# Side-chain substitutions at the interface of a nanobody and a Clostridium protein

## The starting interface

The starting design is a 124-residue nanobody (VHH) that sits with all three CDR loops against a putative Se/S carrier protein-like domain-containing protein from Clostridium. All structures and binding outcomes described here are computed rather than measured.

Target sequence, possibly one domain of the protein: MKFKYLVVLVSNNHSTLLYKNLLRKGCEIDLISAPSNISRGCAKAIRFNESDTAIVVQEIKNNKIIVKGIYRIVNENNSISYVPV

Starting nanobody: EVQLLESGGGEVQPGGSLRLSCAASGFTISDYFMSWYRQAPGKQREWVSIIFSDGSTSYAESVKGRFTISRDNAKNTLYLQMSSLRAEDTAVYYCARTVFDVERGQLSLGPDYWGQGTLVTVKP

The predicted pose of the binder on its target:
Amino acid sequence: MKFKYLVVLVSNNHSTLLYKNLLRKGCEIDLISAPSNISRGCAKAIRFNESDTAIVVQEIKNNKIIVKGIYRIVNENNSISYVPV
Amino acid sequence: EVQLLESGGGEVQPGGSLRLSCAASGFTISDYFMSWYRQAPGKQREWVSIIFSDGSTSYAESVKGRFTISRDNAKNTLYLQMSSLRAEDTAVYYCARTVFDVERGQLSLGPDYWGQGTLVTVKP
Repeated sequence: MKFKYLVVLVSNNHSTLLYKNLLRKGCEIDLISAPSNISRGCAKAIRFNESDTAIVVQEIKNNKIIVKGIYRIVNENNSISYVPV
Repeated sequence: EVQLLESGGGEVQPGGSLRLSCAASGFTISDYFMSWYRQAPGKQREWVSIIFSDGSTSYAESVKGRFTISRDNAKNTLYLQMSSLRAEDTAVYYCARTVFDVERGQLSLGPDYWGQGTLVTVKP
């Protein structure tokens, strides 16, 4: 598993903007629906590699993107869970 | 109890090298981001380098190519290898444990614990 973190955004507009900007920066990322136990449906989240953390944080700041939460991805026993950080 | 203890500072000639150490206790350094900061006299503390929990690293532009952050997980110790030192590198160097922070929806990386610092002096 290469993705280490999941950042949950407050809106689809913010998630789309962040996703596009991170792709332009060459980050390896994944845009998914936020897990239902973390956020209500419709919320989007981005999974990212730990090596891209500085870029992700900077792009969130530069674009005034509002974050609902950030989680570490734990893959144990063929099960993925998300732990708040 | 979380503790960070820096060592290895001293006086050095321009172009010289030093290796700083930061012994950590009360936590496992590989579970966290670890960073070096420095504060020159009369200036604000500035970020120097970070090592992420997966071992990847990042550097301030002013030190790229001259400084190397590393760690020894078995010794629970963080290092900063400094080379090609210049007068402007004179500062107190701080080891910091660094975590994500979310306040009012704003995501940042910030230290939650600091060491006491070790002085590096590069003679003019």

Residues are numbered sequentially along each chain, without an antibody numbering scheme. In CDR1, Phe33 rests against target Tyr5, Glu50 and Thr53. In CDR2, Ser53 and Asp54 hydrogen-bond to target Glu50, while Phe52 and Ser56 lie along the same target helix. CDR3 places Phe100, Leu107 and Leu109 on a largely hydrophobic surface that includes target Val57, Ile60, Val67, Ile70 and Val85, and binder Gly105 pairs its backbone with that of target Val67.

Each variant is built from and compared with the parent sequence, meaning the best design so far. Substitutions are carried forward only when the variant improves on it.

## CDR2 and the surrounding hydrophobic contacts

In the modelled complex, the S53D/F100Y variant binds far less favorably than the parent sequence. It has no reliable pose. In the parent, binder Ser53 hydrogen-bonds to target Glu50, and binder Phe100 lies against target Tyr5, Thr53, Ile70 and Val85. Aspartate may repel the glutamate, and a tyrosine hydroxyl may be costly to bury, but the two effects cannot be separated.

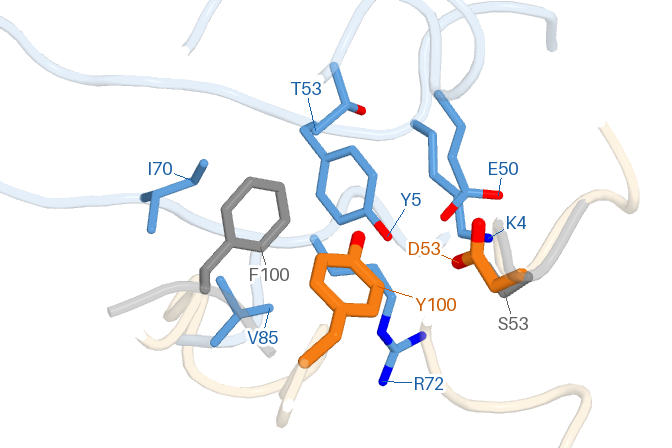
S53D and F100Y are laid onto the parent pose near target Tyr5, Glu50, Ile70 and Val85, with old side chains gray, new ones orange and target residues blue. The close-ups each come from a single predicted structure, whose polar contacts are dashed; only those that persist from model to model count as bonds in the text.

In the F33W/S108E variant, the binder's predicted hold on the target is much weaker. Tryptophan enlarges the ring that meets target Tyr5, Glu50 and Thr53, while glutamate replaces a CDR3 serine that only grazes target Val57. The variant cannot be placed with confidence, so its contacts offer no explanation.

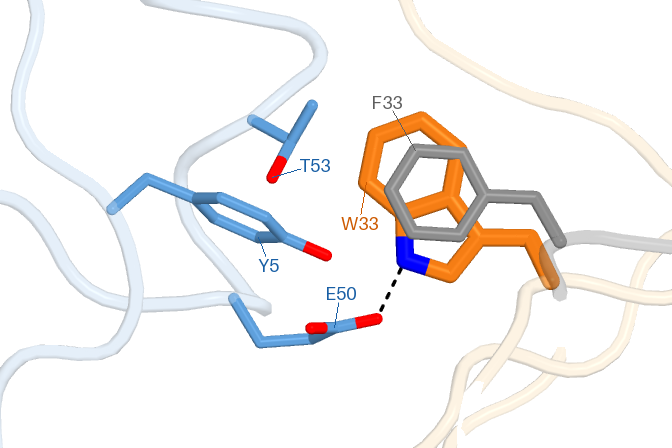
F33W is shown with target Tyr5, Glu50 and Thr53.

For S53Y/L107W, the prediction is sharply reduced binding. No dependable pose emerges. Tyrosine replaces the serine bonded to target Glu50, and tryptophan replaces a leucine nestled among target Val57, Ile60, Val67 and Ile70. Disrupted hydrogen bonding or an indole too bulky for that patch could each contribute.

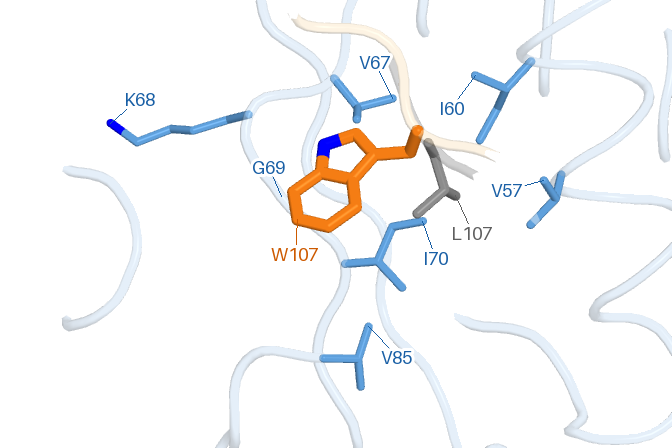
L107W is shown among target Val57, Ile60, Val67 and Ile70.

Computed affinity following D54S turns out about the same. Serine keeps the backbone hydrogen bond to target Glu50 and exchanges a close approach of like charges for a side-chain hydrogen bond. Elsewhere, binder Ser56, Leu107 and Leu109 lose packing against target Ser51, Val57 and Thr53, respectively, which may cancel the local benefit.

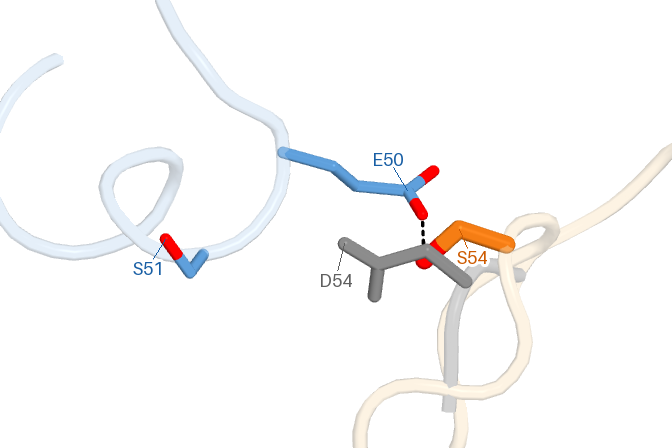
D54S is shown beside target Glu50 and Ser51.

## Contacts along the target helix and loop

Judged against the parent sequence, S108G confers essentially no change in predicted binding. Serine and glycine both merely brush target Val57, suggesting that the serine side chain contributes little at this CDR3 position.

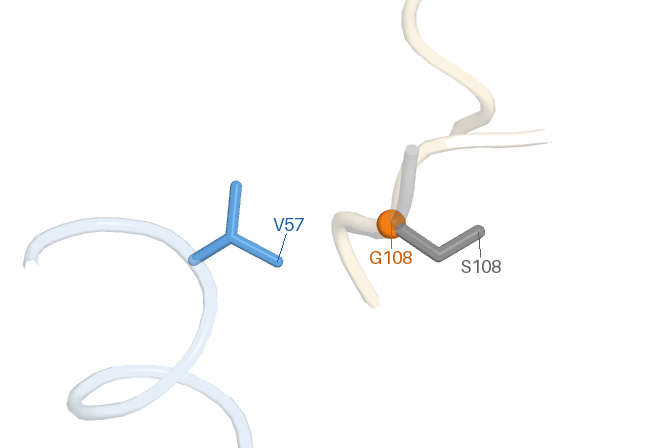
S108G is shown next to target Val57.

When modelled with the target, the F33Y/L109V variant binds much less favorably than the parent sequence. Its placement is uncertain. F33Y adds a hydroxyl to the ring beside target Tyr5 and Glu50, and L109V shortens a CDR3 side chain that covers target Thr53 and Val57. Valine may not reach the helix as well, although either substitution could be responsible.

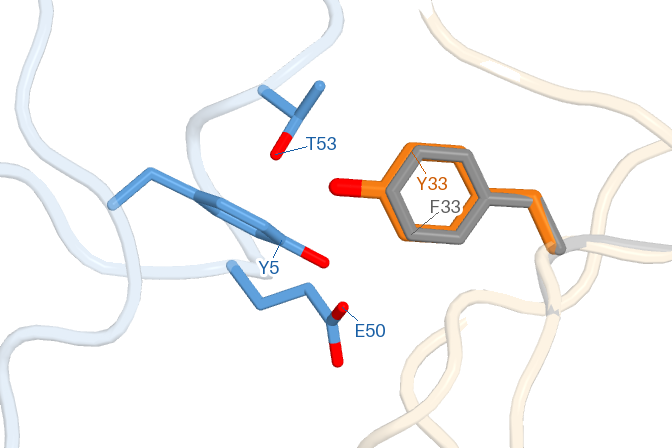
F33Y is laid onto the parent pose beside target Tyr5, Glu50 and Thr53.

In the S53N variant, the binder's hold is predicted to be weaker. Binder Ser53 engages target Glu50 through both backbone and side chain, whereas the asparagine variant yields no trustworthy pose. Polarity alone therefore seems insufficient here, perhaps because the amide presents its hydrogen-bond donor in an unsuitable geometry.

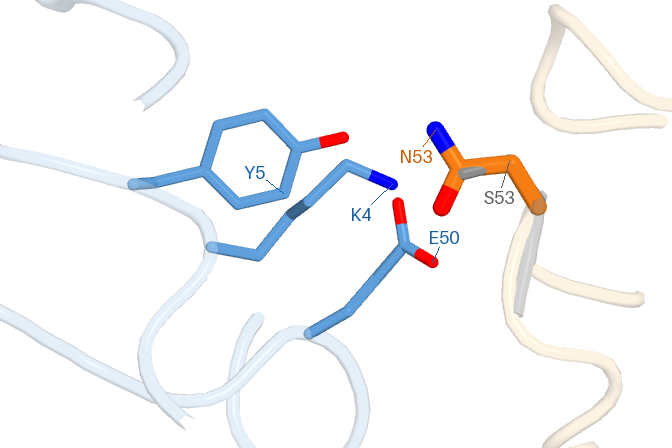
S53N is laid onto the parent pose near target Lys4, Tyr5 and Glu50.

The prediction for G105I is a large reduction in binding. Binder Gly105 makes a main-chain hydrogen bond with Val67 in a target loop, and with isoleucine the complex is no longer well defined. Glycine permits backbone angles and close approaches that a branched side chain hinders, and CDR3 may need that freedom here.

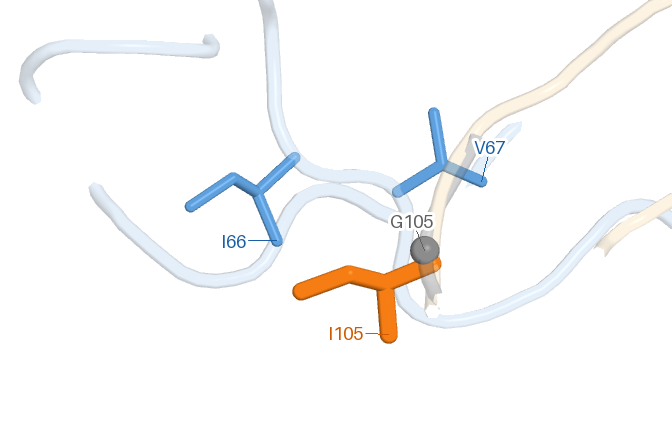
G105I is shown with target Ile66 and Val67.

Predicted affinity following F52Y/G105W turns out far lower. The substitutions add a hydroxyl to the ring lying on target Glu50 and Thr53 and put an indole at the backbone contact with target Val67. No reliable pose results. The loss is consistent with a need for glycine at binder position 105, but the share due to F52Y is unknown.

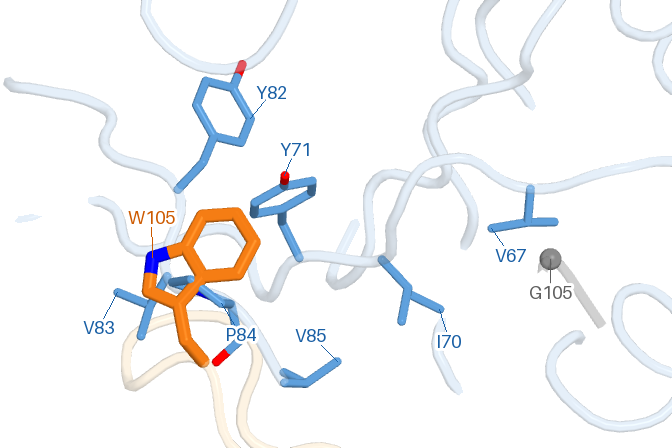
G105W is laid onto the parent pose near target Val67, Ile70, Tyr71 and Val85.

## CDR1 and the charged rim

Relative to the parent sequence, I29F/S108D confers improved predicted binding. Where binder Ser108 only skimmed target Val57, Asp108 lies against target Lys61 and forms a salt bridge with it. Binder Phe52 gains contact with target Ala54, while binder Asp54 loses its backbone bond to target Glu50. The charge pair is a plausible source of the gain. Neither residue at CDR1 position 29 touches the target steadily, though an indirect effect remains possible. Both substitutions enter the parent sequence.

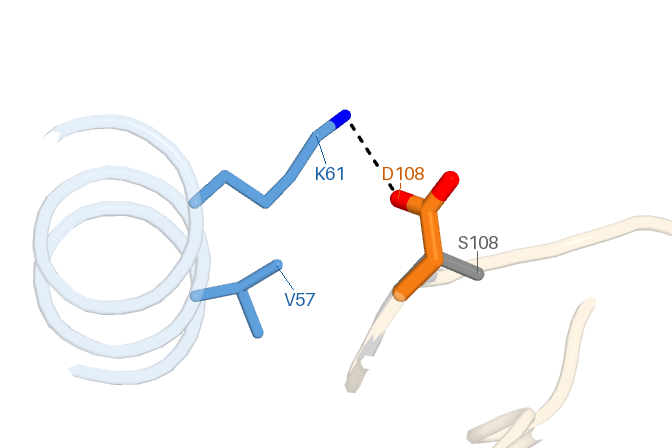
S108D is shown with target Val57 and Lys61.

In the modelled complex, the F33R/D54H variant binds far less favorably than this new parent. In the parent, binder Phe33 leans on target Tyr5, and binder Asp54 touches target Glu50 and bonds to the backbone of target Ser51. The variant has no credible pose. Losing these interactions may outweigh any relief of charge repulsion.

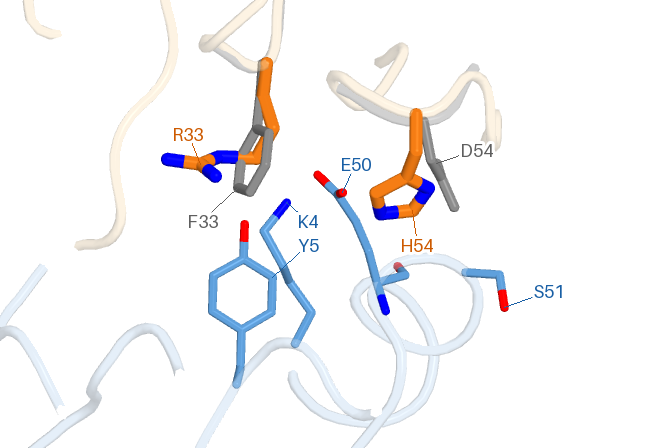
F33R and D54H are laid onto the parent pose near target Lys4, Tyr5, Glu50 and Ser51.

In the F33W/D108S variant, the binder's expected hold is about unchanged. Binder Trp33 keeps the contact with target Tyr5, reaches target Thr53 and hydrogen-bonds to target Glu50, to which binder Asp54 also regains its backbone bond. However, the salt bridge to target Lys61 disappears, and binder Leu109 leaves target Thr53. Gains and losses may balance, and neither substitution is retained.

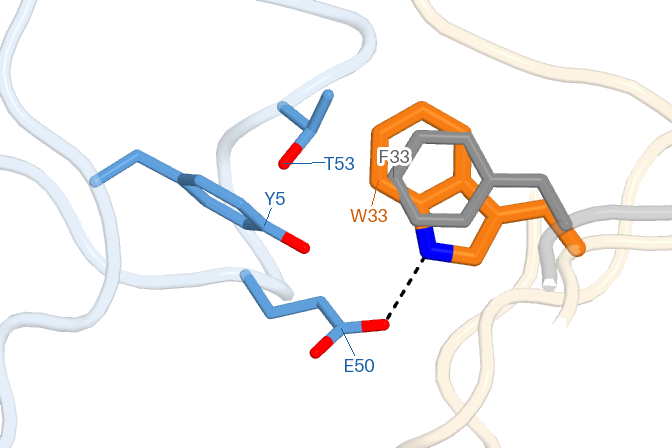
F33W is shown against target Tyr5, Glu50 and Thr53.

## CDR3 and the target strands

For F100L, the predicted effect is greatly reduced binding. Leucine still meets target Tyr5, Thr53 and Ile70 but no longer reaches Val85. Nearby packing shifts: binder Val102 and Leu109 gain target Ile70 and Ala54, respectively, while binder Phe52 and Leu107 lose target Ala54 and Val67. The broad phenyl ring appears to span this surface in a way that a smaller aliphatic group cannot.

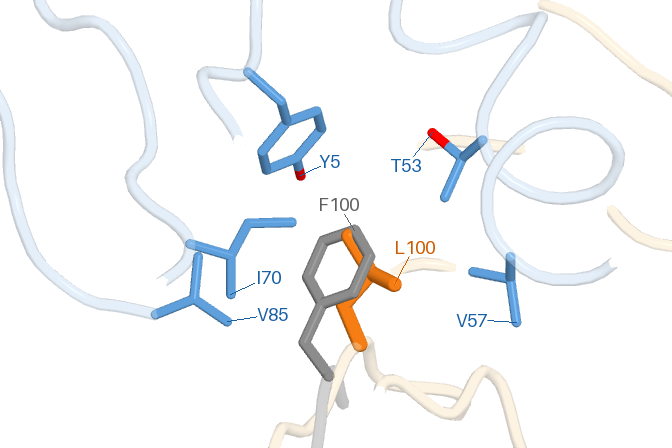
F100L is shown among target Tyr5, Thr53, Val57, Ile70 and Val85.

Computed affinity following S53T/V102L turns out higher. Binder Thr53 keeps a side-chain hydrogen bond to target Glu50 and adds one to target Lys4, while the backbone bond to Glu50 now comes from binder Asp54. In CDR3, Leu102 extends the valine's contact with target Val67 to Gly69, although binder Leu107 loses target Val57. Either the added polar contact or the longer hydrophobic reach could explain the gain, and both substitutions are carried forward.

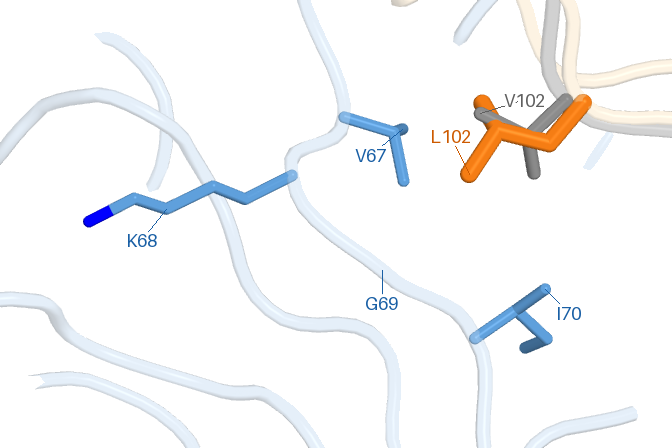
V102L is shown along target Val67, Lys68, Gly69 and Ile70.

Judged against the updated parent sequence, L107I/D108L confers greatly diminished predicted binding. Isoleucine contacts target Ile60, Val67 and Ile70 as leucine did, but binder Leu108 cannot form the salt bridge and scarcely meets target Val57 or Lys61. Binder Phe33 also loses target Tyr5, and binder Thr53 trades its bond to target Lys4 for a backbone bond to target Glu50. Because F33W/D108S lost the same salt bridge at little net cost, altered branching at position 107 or these wider shifts may matter too.

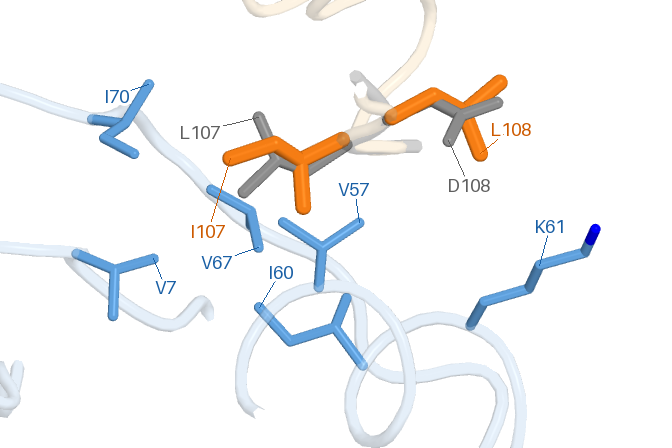
L107I and D108L are shown with target Val57, Ile60, Lys61, Val67 and Ile70.

## The surface around target Tyr5 and Glu50

Modelled with the target, the T53R variant binds more favorably than the parent sequence. In place of the threonine's bonds to target Lys4 and Glu50, binder Arg53 lies along Glu50, forms a salt bridge and a backbone hydrogen bond with it, and bonds to target Tyr5. This pairing of a long cationic side chain with the acid appears to outweigh both its proximity to target Arg72 and the loss of the backbone bond from binder Asp54. T53R joins the parent sequence.

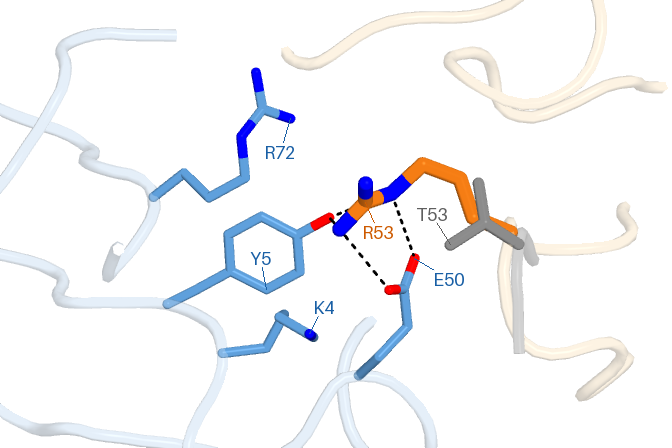
T53R is shown with target Lys4, Tyr5, Glu50 and Arg72.

In the R53T/F100L variant, the predicted hold is weaker. Threonine keeps hydrogen bonds to target Glu50 but gives up the salt bridge and the bond to target Tyr5. Leucine retains target Tyr5 and Thr53 while losing Ile70 and Val85. Binder Phe33, Phe52 and Asp54 gain contacts around target Glu50 and Ser51, apparently without compensating. The result agrees with the earlier single substitutions at both positions.

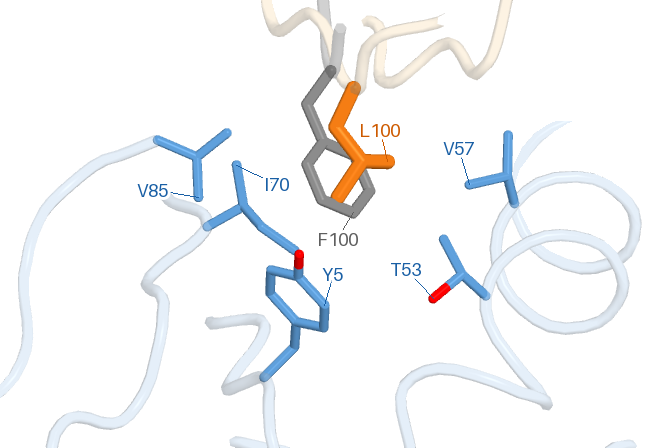
F100L is shown with target Tyr5, Thr53, Val57, Ile70 and Val85.

For F33W alone, the prediction is reduced binding. Tryptophan keeps the contact with target Tyr5 and adds packing against target Thr53 and a hydrogen bond to target Glu50, while binder Arg53 is no longer close to target Arg72. These changes look favorable and do not explain the loss. Phenylalanine is retained.

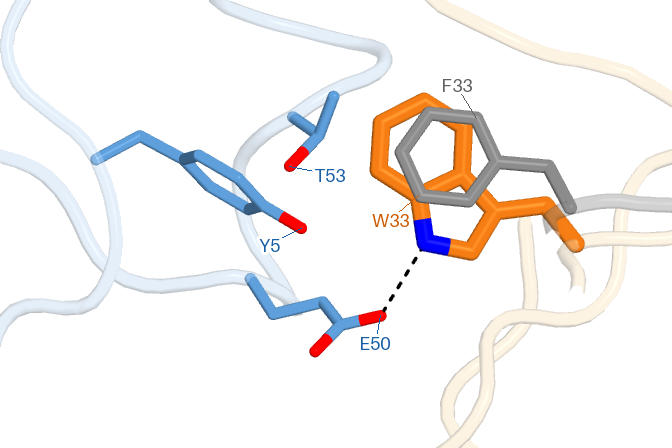
F33W is shown beside target Tyr5, Glu50 and Thr53.

## The interface as a whole

The best design is the T53R variant, which differs from the start by I29F, S53R, V102L and S108D. It is predicted to bind far better than the starting nanobody, and its interface is modelled with confidence.

Final nanobody: EVQLLESGGGEVQPGGSLRLSCAASGFTFSDYFMSWYRQAPGKQREWVSIIFRDGSTSYAESVKGRFTISRDNAKNTLYLQMSSLRAEDTAVYYCARTVFDLERGQLDLGPDYWGQGTLVTVKP

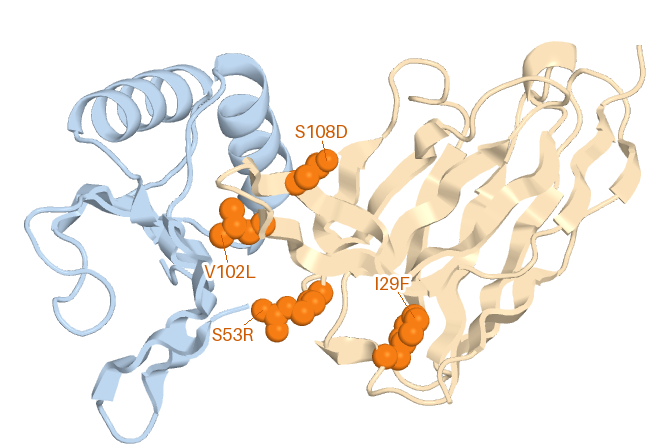
The final complex is shown with the target pale blue, the binder pale orange and the side chains that differ from the start as orange spheres.

The predictions favor a hydrophobic CDR3 flanked by complementary charges. Binder Phe100 spans target Tyr5, Thr53, Ile70 and Val85, leucines at 102, 107 and 109 cover the adjoining surface, and Gly105 preserves the backbone pairing with target Val67. On either side, binder Arg53 pairs with target Glu50 and binder Asp108 with target Lys61, while binder Phe33 and Phe52 supply aromatic packing. Support is most direct for Arg53, Phe100, Gly105 and Phe33, since Phe29, Leu102 and Asp108 arrive only in paired substitutions.

The predictions disfavor leucine at binder position 100, bulky residues at 105, asparagine at 53 and, alongside Arg53, tryptophan at 33. Replacing Leu107, Leu109 or Phe52 also fares poorly, though only in combinations. Additional contacts alone do not ensure better predicted binding to this target.